A surface that mixes arginines with apolar side chains and exposed backbone poses a chemical problem: a binder must accommodate charge and hydrogen-bonding groups while displacing water. The site examined here, spread over the strands and loops of an acyl-CoA thioester hydrolase from Desulfuromonadales, was of this kind. All structures and changes in binding came from computation, not experiment.

Target: MPQAAVEFEVRYAETDQMGVVHHANYLVWFELARTRYCAEAGLPYPEIEARGYLMIITRAEQDYRRAARYGDTIRASCRLDRISRRGLQFNYRIERGDELLTTGSTRHIWVKKDSLQPCSLPGELQEKFTDRDK

Starting nanobody: QVQLVESGGGLVQAGGSLRLSCAASRSNFPFFFMGWYRQAPGKQRELVADIYIGGSTDYADSVKGRFTIARDNAKNTAYLQMNSLKPEDTAVYYCNAGDPDNEFDSLWGQGTQVTVSS

Modelled complex:
Amino acid sequence: MPQAAVEFEVRYAETDQMGVVHHANYLVWFELARTRYCAEAGLPYPEIEARGYLMIITRAEQDYRRAARYGDTIRASCRLDRISRRGLQFNYRIERGDELLTTGSTRHIWVKKDSLQPCSLPGELQEKFTDRDK
Amino acid sequence: QVQLVESGGGLVQAGGSLRLSCAASRSNFPFFFMGWYRQAPGKQRELVADIYIGGSTDYADSVKGRFTIARDNAKNTAYLQMNSLKPEDTAVYYCNAGDPDNEFDSLWGQGTQVTVSS
Repeated sequence: MPQAAVEFEVRYAETDQMGVVHHANYLVWFELARTRYCAEAGLPYPEIEARGYLMIITRAEQDYRRAARYGDTIRASCRLDRISRRGLQFNYRIERGDELLTTGSTRHIWVKKDSLQPCSLPGELQEKFTDRDK
Repeated sequence: QVQLVESGGGLVQAGGSLRLSCAASRSNFPFFFMGWYRQAPGKQRELVADIYIGGSTDYADSVKGRFTIARDNAKNTAYLQMNSLKPEDTAVYYCNAGDPDNEFDSLWGQGTQVTVSS
């Protein structure tokens, strides 16, 4: 399955008084993996934006089961679940070694950068996201 | 459950016009987007036109300048005015509608046949 991943250590600023990562930071980690996915597909965020499009989150879900802690080494991974001319969905995993900590998904629509109005993405750009076997 | 009902298809000579309508069975919650796709035998379903709740539109290159999409949000209805029809416009035309967080669970109509004779 095509996917992208980033690895990093949990930073002290990401943790709360209980010594665990605040749940809002998982959305930031999803974004790291998502932007890596787009870059590896040949459409890094700056290029999408230069072509006049934005991806706007319309829904975010996460299911965290185990806490990440300061100093943990995290693998955040992202794969494309579905795409259309109107939008797309990514699925995420947050892991510490072989241990699954959190899963999640984000749904997005395409908007025009200048007007912020919803729009369709041309099919050739959609194909860059789905043709990851190369 | 909400259904989409297409109407206005039929047989027309090349150069003629048709107007398709797509009405939702529920009228008081306008969809975020409504649009038309078409499928000719042996081909993939392709976008024809989209219209969003704020009025912005998108058209396939093959229909630009000939087709116009519009919507009446109070009636939760979309219209496709098809002018200067060509035999290659022959297809089943499907209405599609949905909301931004359910784009992949959008509603489809049953389709209406458009046949353009030469």

Residues were numbered sequentially along each chain, not by an antibody scheme. Each variant was made from, and compared with, the current lead, initially the starting nanobody, which could not be placed reliably on the target.

## Variant 1

Changing tyrosine 52 to leucine in CDR2 was predicted to be harmless. Neither version had a dependable binding mode, so losing the ring could not be interpreted. Tyrosine was kept.

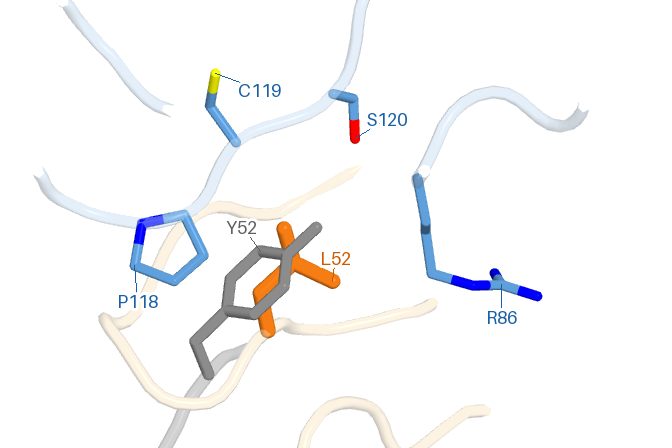
Tyrosine 52 (gray) to leucine (orange), with target Arg86, Pro118, Cys119 and Ser120 (blue). These views use one predicted model apiece and draw its polar contacts as dashes; the text counts only contacts that most of the models share.

## Variant 2

The CDR2 charge reversal aspartate 50 to lysine was expected to reduce affinity and was dropped. Added positive charge may suit an arginine-rich site poorly, but placement remained too uncertain to tell.

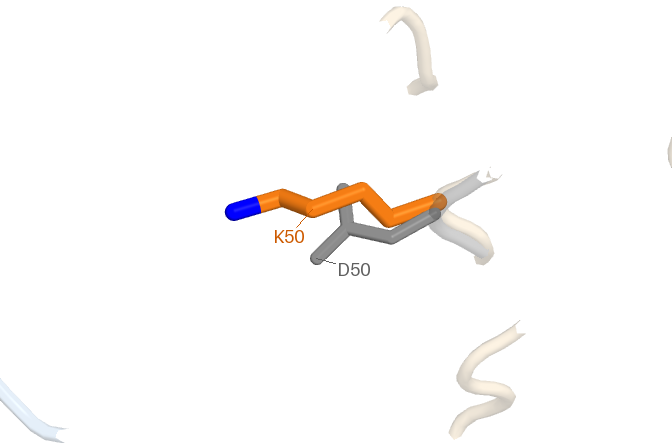
Aspartate 50 to lysine, with the old binder laid onto the new pose and no target residue close enough to draw.

## Variant 3

In CDR3, glutamate 103 to aspartate left predicted affinity about the same. The shorter side chain kept its charge, and the complex stayed ill defined. The lead was unchanged.

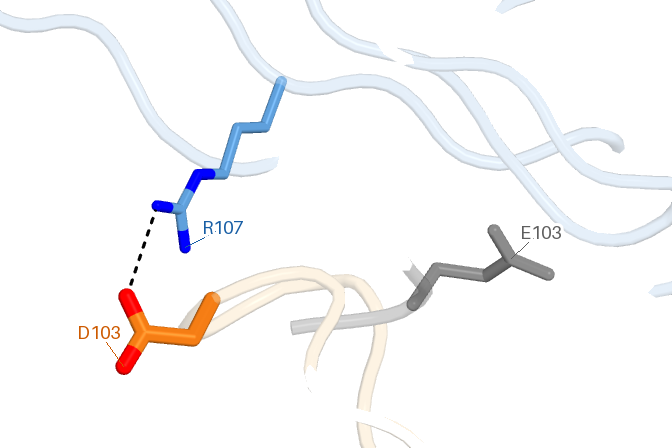
Glutamate 103 to aspartate near target Arg107, with the old binder laid onto the new pose.

## Variant 4

Aspartate 101 to leucine, also in CDR3, was predicted to be harmless. Removing this charge yielded no reliable binding mode, and the substitution was not retained.

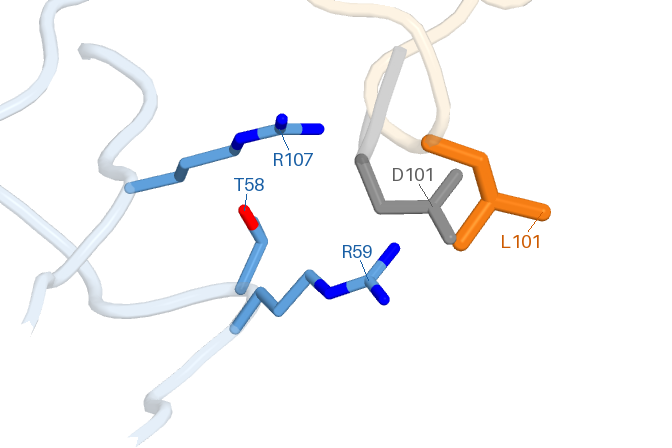
Aspartate 101 to leucine, with target Thr58, Arg59 and Arg107.

## Variant 5

Glutamate 103 to isoleucine was expected to enhance affinity greatly. A credible complex emerged, with Ile103 resting against target Gly87. Glycine leaves room for close approach, and an apolar group is probably easier to bury there than either carboxylate. This variant became the current lead.

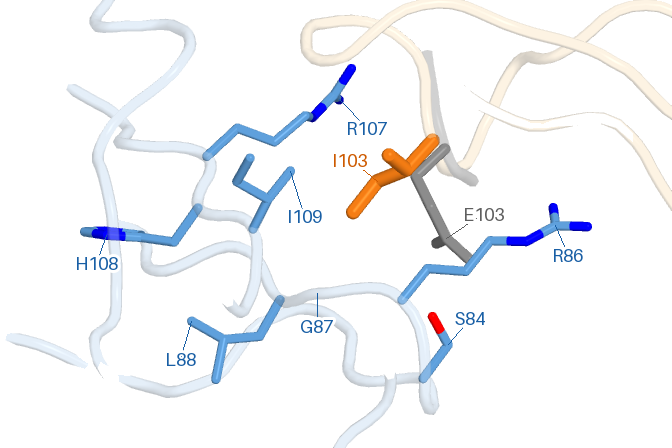
Glutamate 103 to isoleucine, with target Arg86, Gly87, Arg107 and His108.

## Variant 6

In CDR1, phenylalanine 31 to leucine was predicted to be helpful and was carried forward. Neither residue touched the target consistently, but binder Tyr52 gained packing against target Arg86 and Ser120. The benefit may have been indirect, through loop shape.

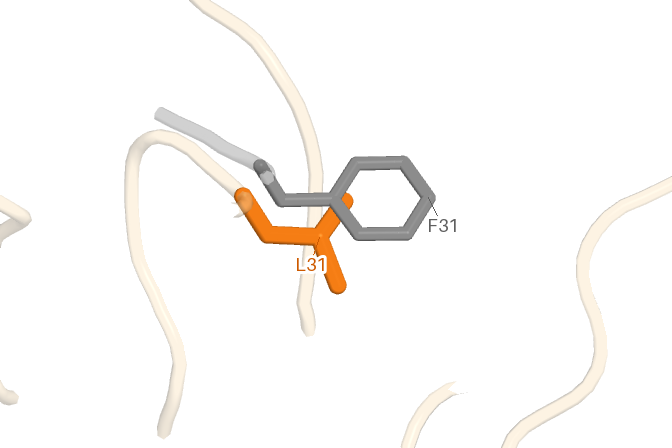
Phenylalanine 31 to leucine, with no target residue close enough to draw.

## Variant 7

Together, phenylalanine 32 to leucine (CDR1) and serine 56 to arginine (CDR2) were expected to reduce affinity sharply. Phe32 had lain against target Ile109 and Pro118, and Ser56 against Cys119; afterward, the binder could no longer be positioned reliably. Lost aromatic packing or added bulk and charge could each have been responsible. Both substitutions were discarded.

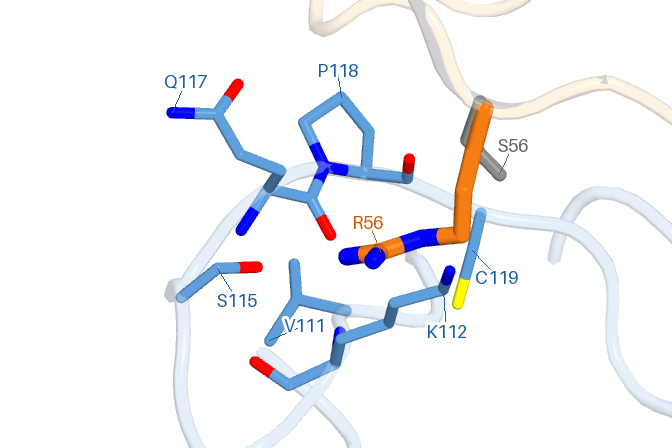
Serine 56 to arginine near target Lys112, Gln117 and Cys119, with the variant laid onto the earlier pose.

## Variant 8

Isoleucine 103 to glutamine was predicted to be very harmful. Gln103 still touched target Gly87 and formed hydrogen bonds to the backbone of Gly87 and His108, but lost isoleucine's packing on Arg86. The new bonds apparently did not repay the cost of burying a polar group, and isoleucine stayed.

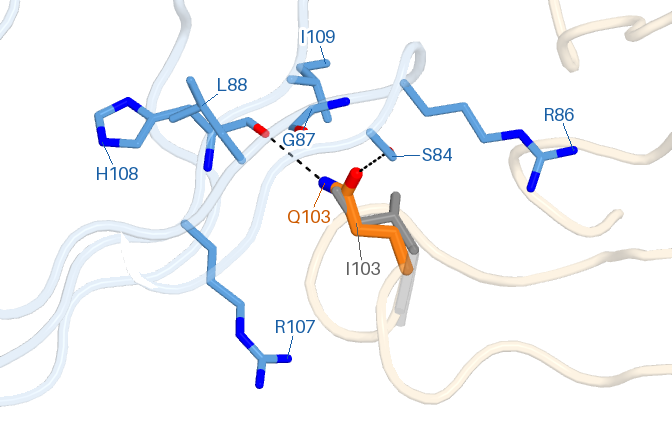
Isoleucine 103 to glutamine, with target Arg86, Gly87 and His108.

## Variant 9

With aspartate 101 to glutamine, expected affinity was essentially unchanged, as was the lead. Both residues bonded to target Arg107 through their own backbone, which probably explained the tolerance. Nearby, binder Asn102 gained hydrogen bonds to target Arg59 and Arg107, while binder Ile103 lost contact with Arg86.

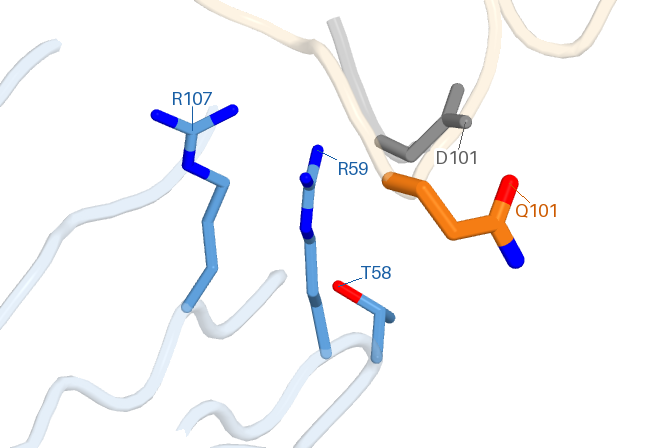
Aspartate 101 to glutamine, with target Thr58, Arg59 and Arg107.

## Variant 10

Phenylalanine 104 to tyrosine in CDR3 was expected to reduce affinity greatly and was rejected. Phe104 had packed against target Arg82, Ile83 and Leu88. Tyr104 kept Arg82, touched Gln89 and hydrogen-bonded to its backbone, but lost the two aliphatic partners. The hydroxyl seemed to disturb the ring's apolar fit.

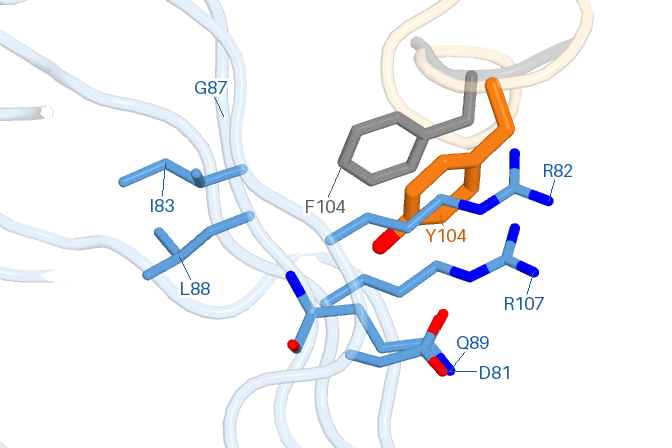
Phenylalanine 104 to tyrosine, with target Arg82, Ile83, Leu88 and Gln89.

## Variant 11

Glycine 54 to lysine, in CDR2, was predicted to be strongly harmful. Both residues only grazed target Gln117, and contacts shifted elsewhere, with binder Tyr52 no longer packing on target Ser120. These changes did not clearly explain the penalty; the loop may need glycine's backbone freedom. Glycine was retained.

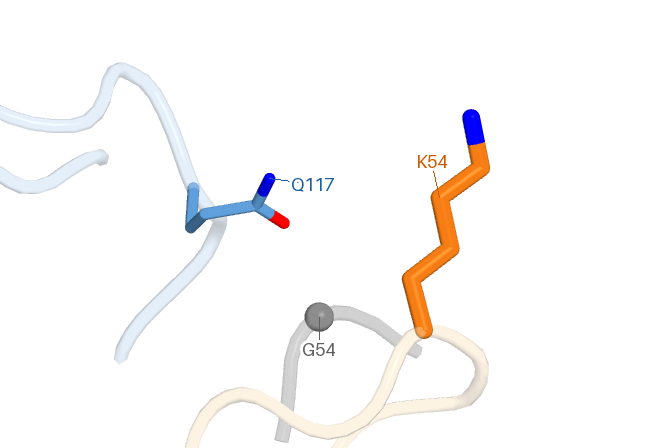
Glycine 54 to lysine, with target Gln117.

## Variant 12

Combining serine 56 to valine (CDR2) with proline 100 to valine (CDR3) was expected to enhance affinity substantially. Val56 kept serine's contact with target Cys119 and added Gln117, while Val100, like proline, sat against Thr58. Binder Phe104 gained packing on target Ser84, Gly87 and Arg107. Extra apolar surface at 56 or a less constrained CDR3 may have helped, but neither substitution was tested alone. Both entered the current lead.

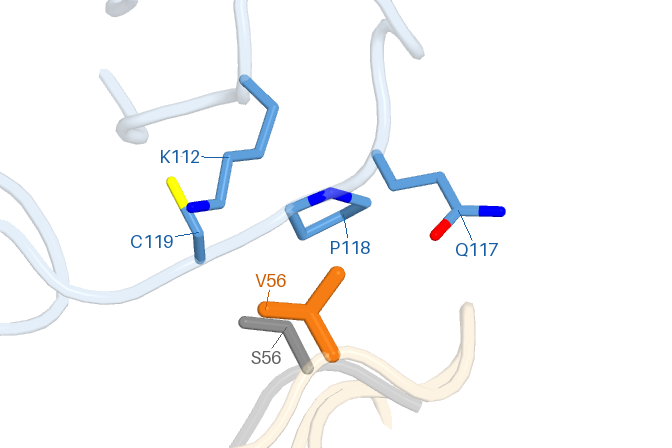
Serine 56 to valine, with target Lys112, Gln117, Pro118 and Cys119.

## Variant 13

Serine 106 to proline, near the end of CDR3, was predicted to be harmless. Neither residue engaged the target persistently, and the loop apparently tolerated the ring. The lead stood.

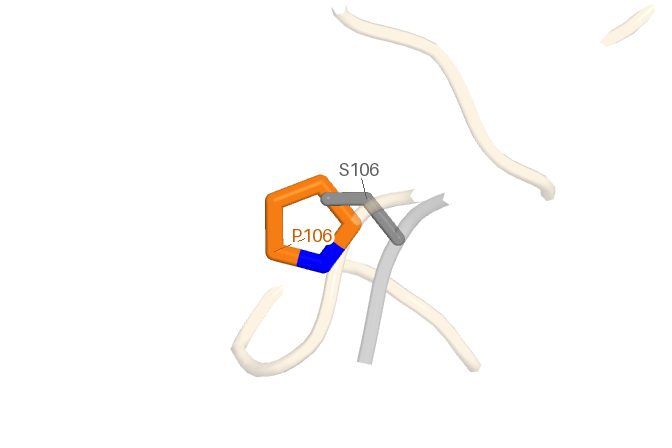
Serine 106 to proline, with no target residue close enough to draw.

## Variant 14

A large loss of affinity was expected from aspartate 50 to tryptophan. Asp50 had formed salt bridges with target Arg85 and Arg86, whereas the indole merely packed against them. Together with the lysine result, this suggested that negative charge mattered here. Aspartate was kept.

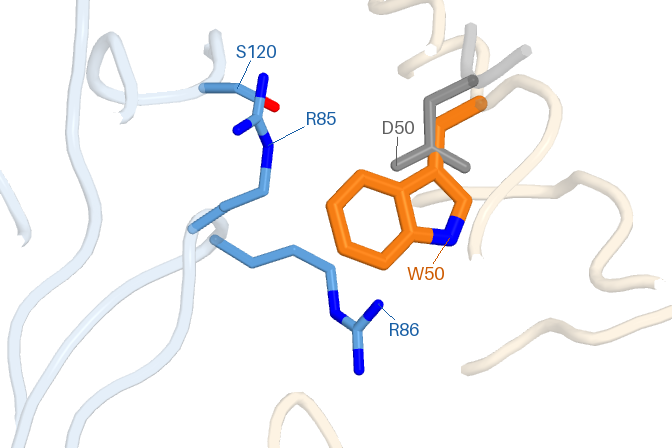
Aspartate 50 to tryptophan, with target Arg85, Arg86 and Ser120.

## Variant 15

Pairing isoleucine 53 to valine (CDR2) with serine 106 to proline was predicted to be harmless. The smaller Val53 gave up only a marginal contact with target Pro118, and position 106 still had no lasting partner. Neither substitution was adopted.

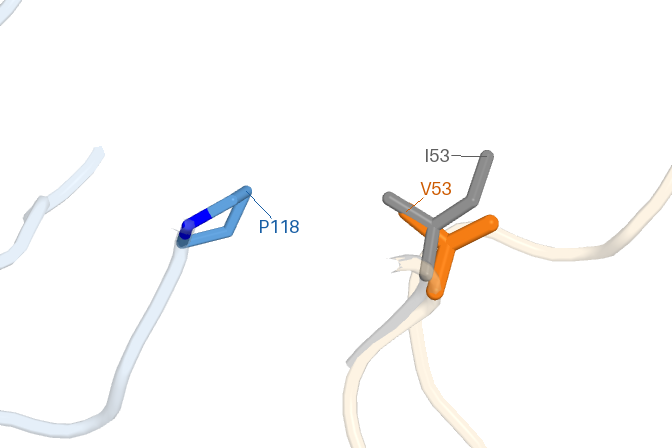
Isoleucine 53 to valine, with target Pro118.

## Variant 16

Phenylalanine 104 to tyrosine, now in the lead containing Val56 and Val100, was expected to reduce affinity. Tyr104 hydrogen-bonded to the backbone of target Arg82, Gly87 and Leu88, but packed on only Arg82, Ile83 and Leu88, losing Ser84, Gly87, Gln89 and Arg107. Binder Ile103 also lost packing, and binder Asp50 its salt bridge to target Arg85. Polar bonds again seemed a poor trade for close fit, and phenylalanine remained.

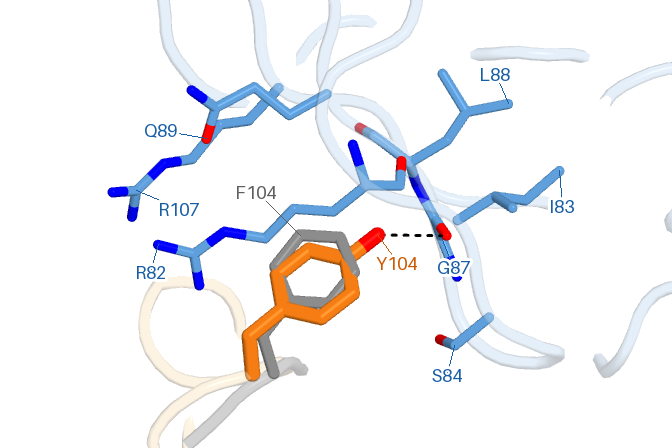
Phenylalanine 104 to tyrosine, with target Arg82, Ile83, Gly87 and Leu88.

## Variant 17

Tyrosine 52 to glutamate was predicted to be very harmful and was not kept. Tyr52 had covered target Arg86, Pro118, Cys119 and Ser120. Glu52 formed a salt bridge with Arg86 and still hydrogen-bonded to Ser120, but packed only on Cys119, and binder Val56 lost its packing on target Gln117 and Cys119. Charge apparently could not replace the ring's broad surface. The earlier tolerance of leucine, seen without a defined complex, said little about this fit.

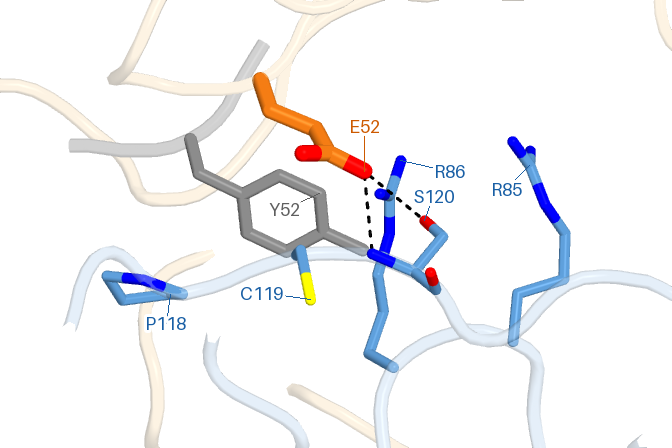
Tyrosine 52 to glutamate, with target Arg86, Pro118, Cys119 and Ser120.

## Resulting design

Variant 12 was the best overall, carrying Leu31, Val56, Val100 and Ile103. It had a confidently modelled interface and far better predicted affinity than the start.

Final nanobody: QVQLVESGGGLVQAGGSLRLSCAASRSNFPLFFMGWYRQAPGKQRELVADIYIGGVTDYADSVKGRFTIARDNAKNTAYLQMNSLKPEDTAVYYCNAGDVDNIFDSLWGQGTQVTVSS

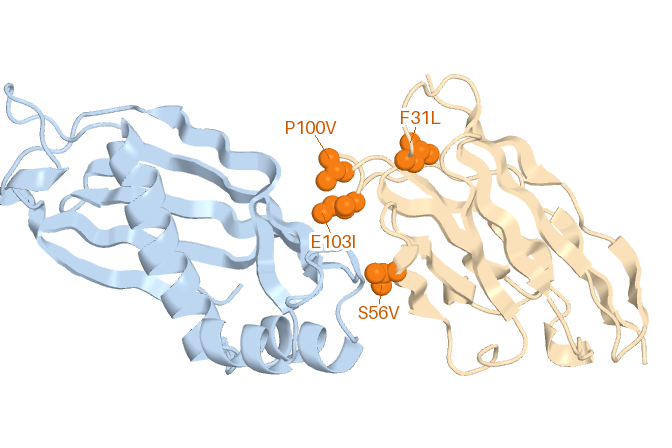
The final complex, with the target pale blue, the binder pale orange and side chains differing from the start as orange spheres.

## What the predictions favored

The predictions favored apolar packing in CDR3: isoleucine at 103 against target Arg86, Gly87 and Arg107, and phenylalanine at 104 among target Arg82, Ile83, Leu88 and their neighbors. In CDR2, they favored aspartate at 50 for target Arg85 and Arg86, tyrosine at 52 across Arg86 and the Pro118–Ser120 loop, and glycine at 54. Valines at 56 and 100 were supported only as a pair, and leucine at 31 seemed to act indirectly.

Binder Phe32 added packing on target Ile109 and Pro118, and binder Asp58 and Asp105 formed salt bridges with target Arg85 and Arg82, respectively, although none was varied alone. Binder positions 53, 101 and 106 tolerated the changes tried.

The predictions argued against lysine at 50 or 54, removing the acid at 50, and trading packing for polarity at 52, 103 or 104, even when a new hydrogen bond or salt bridge resulted.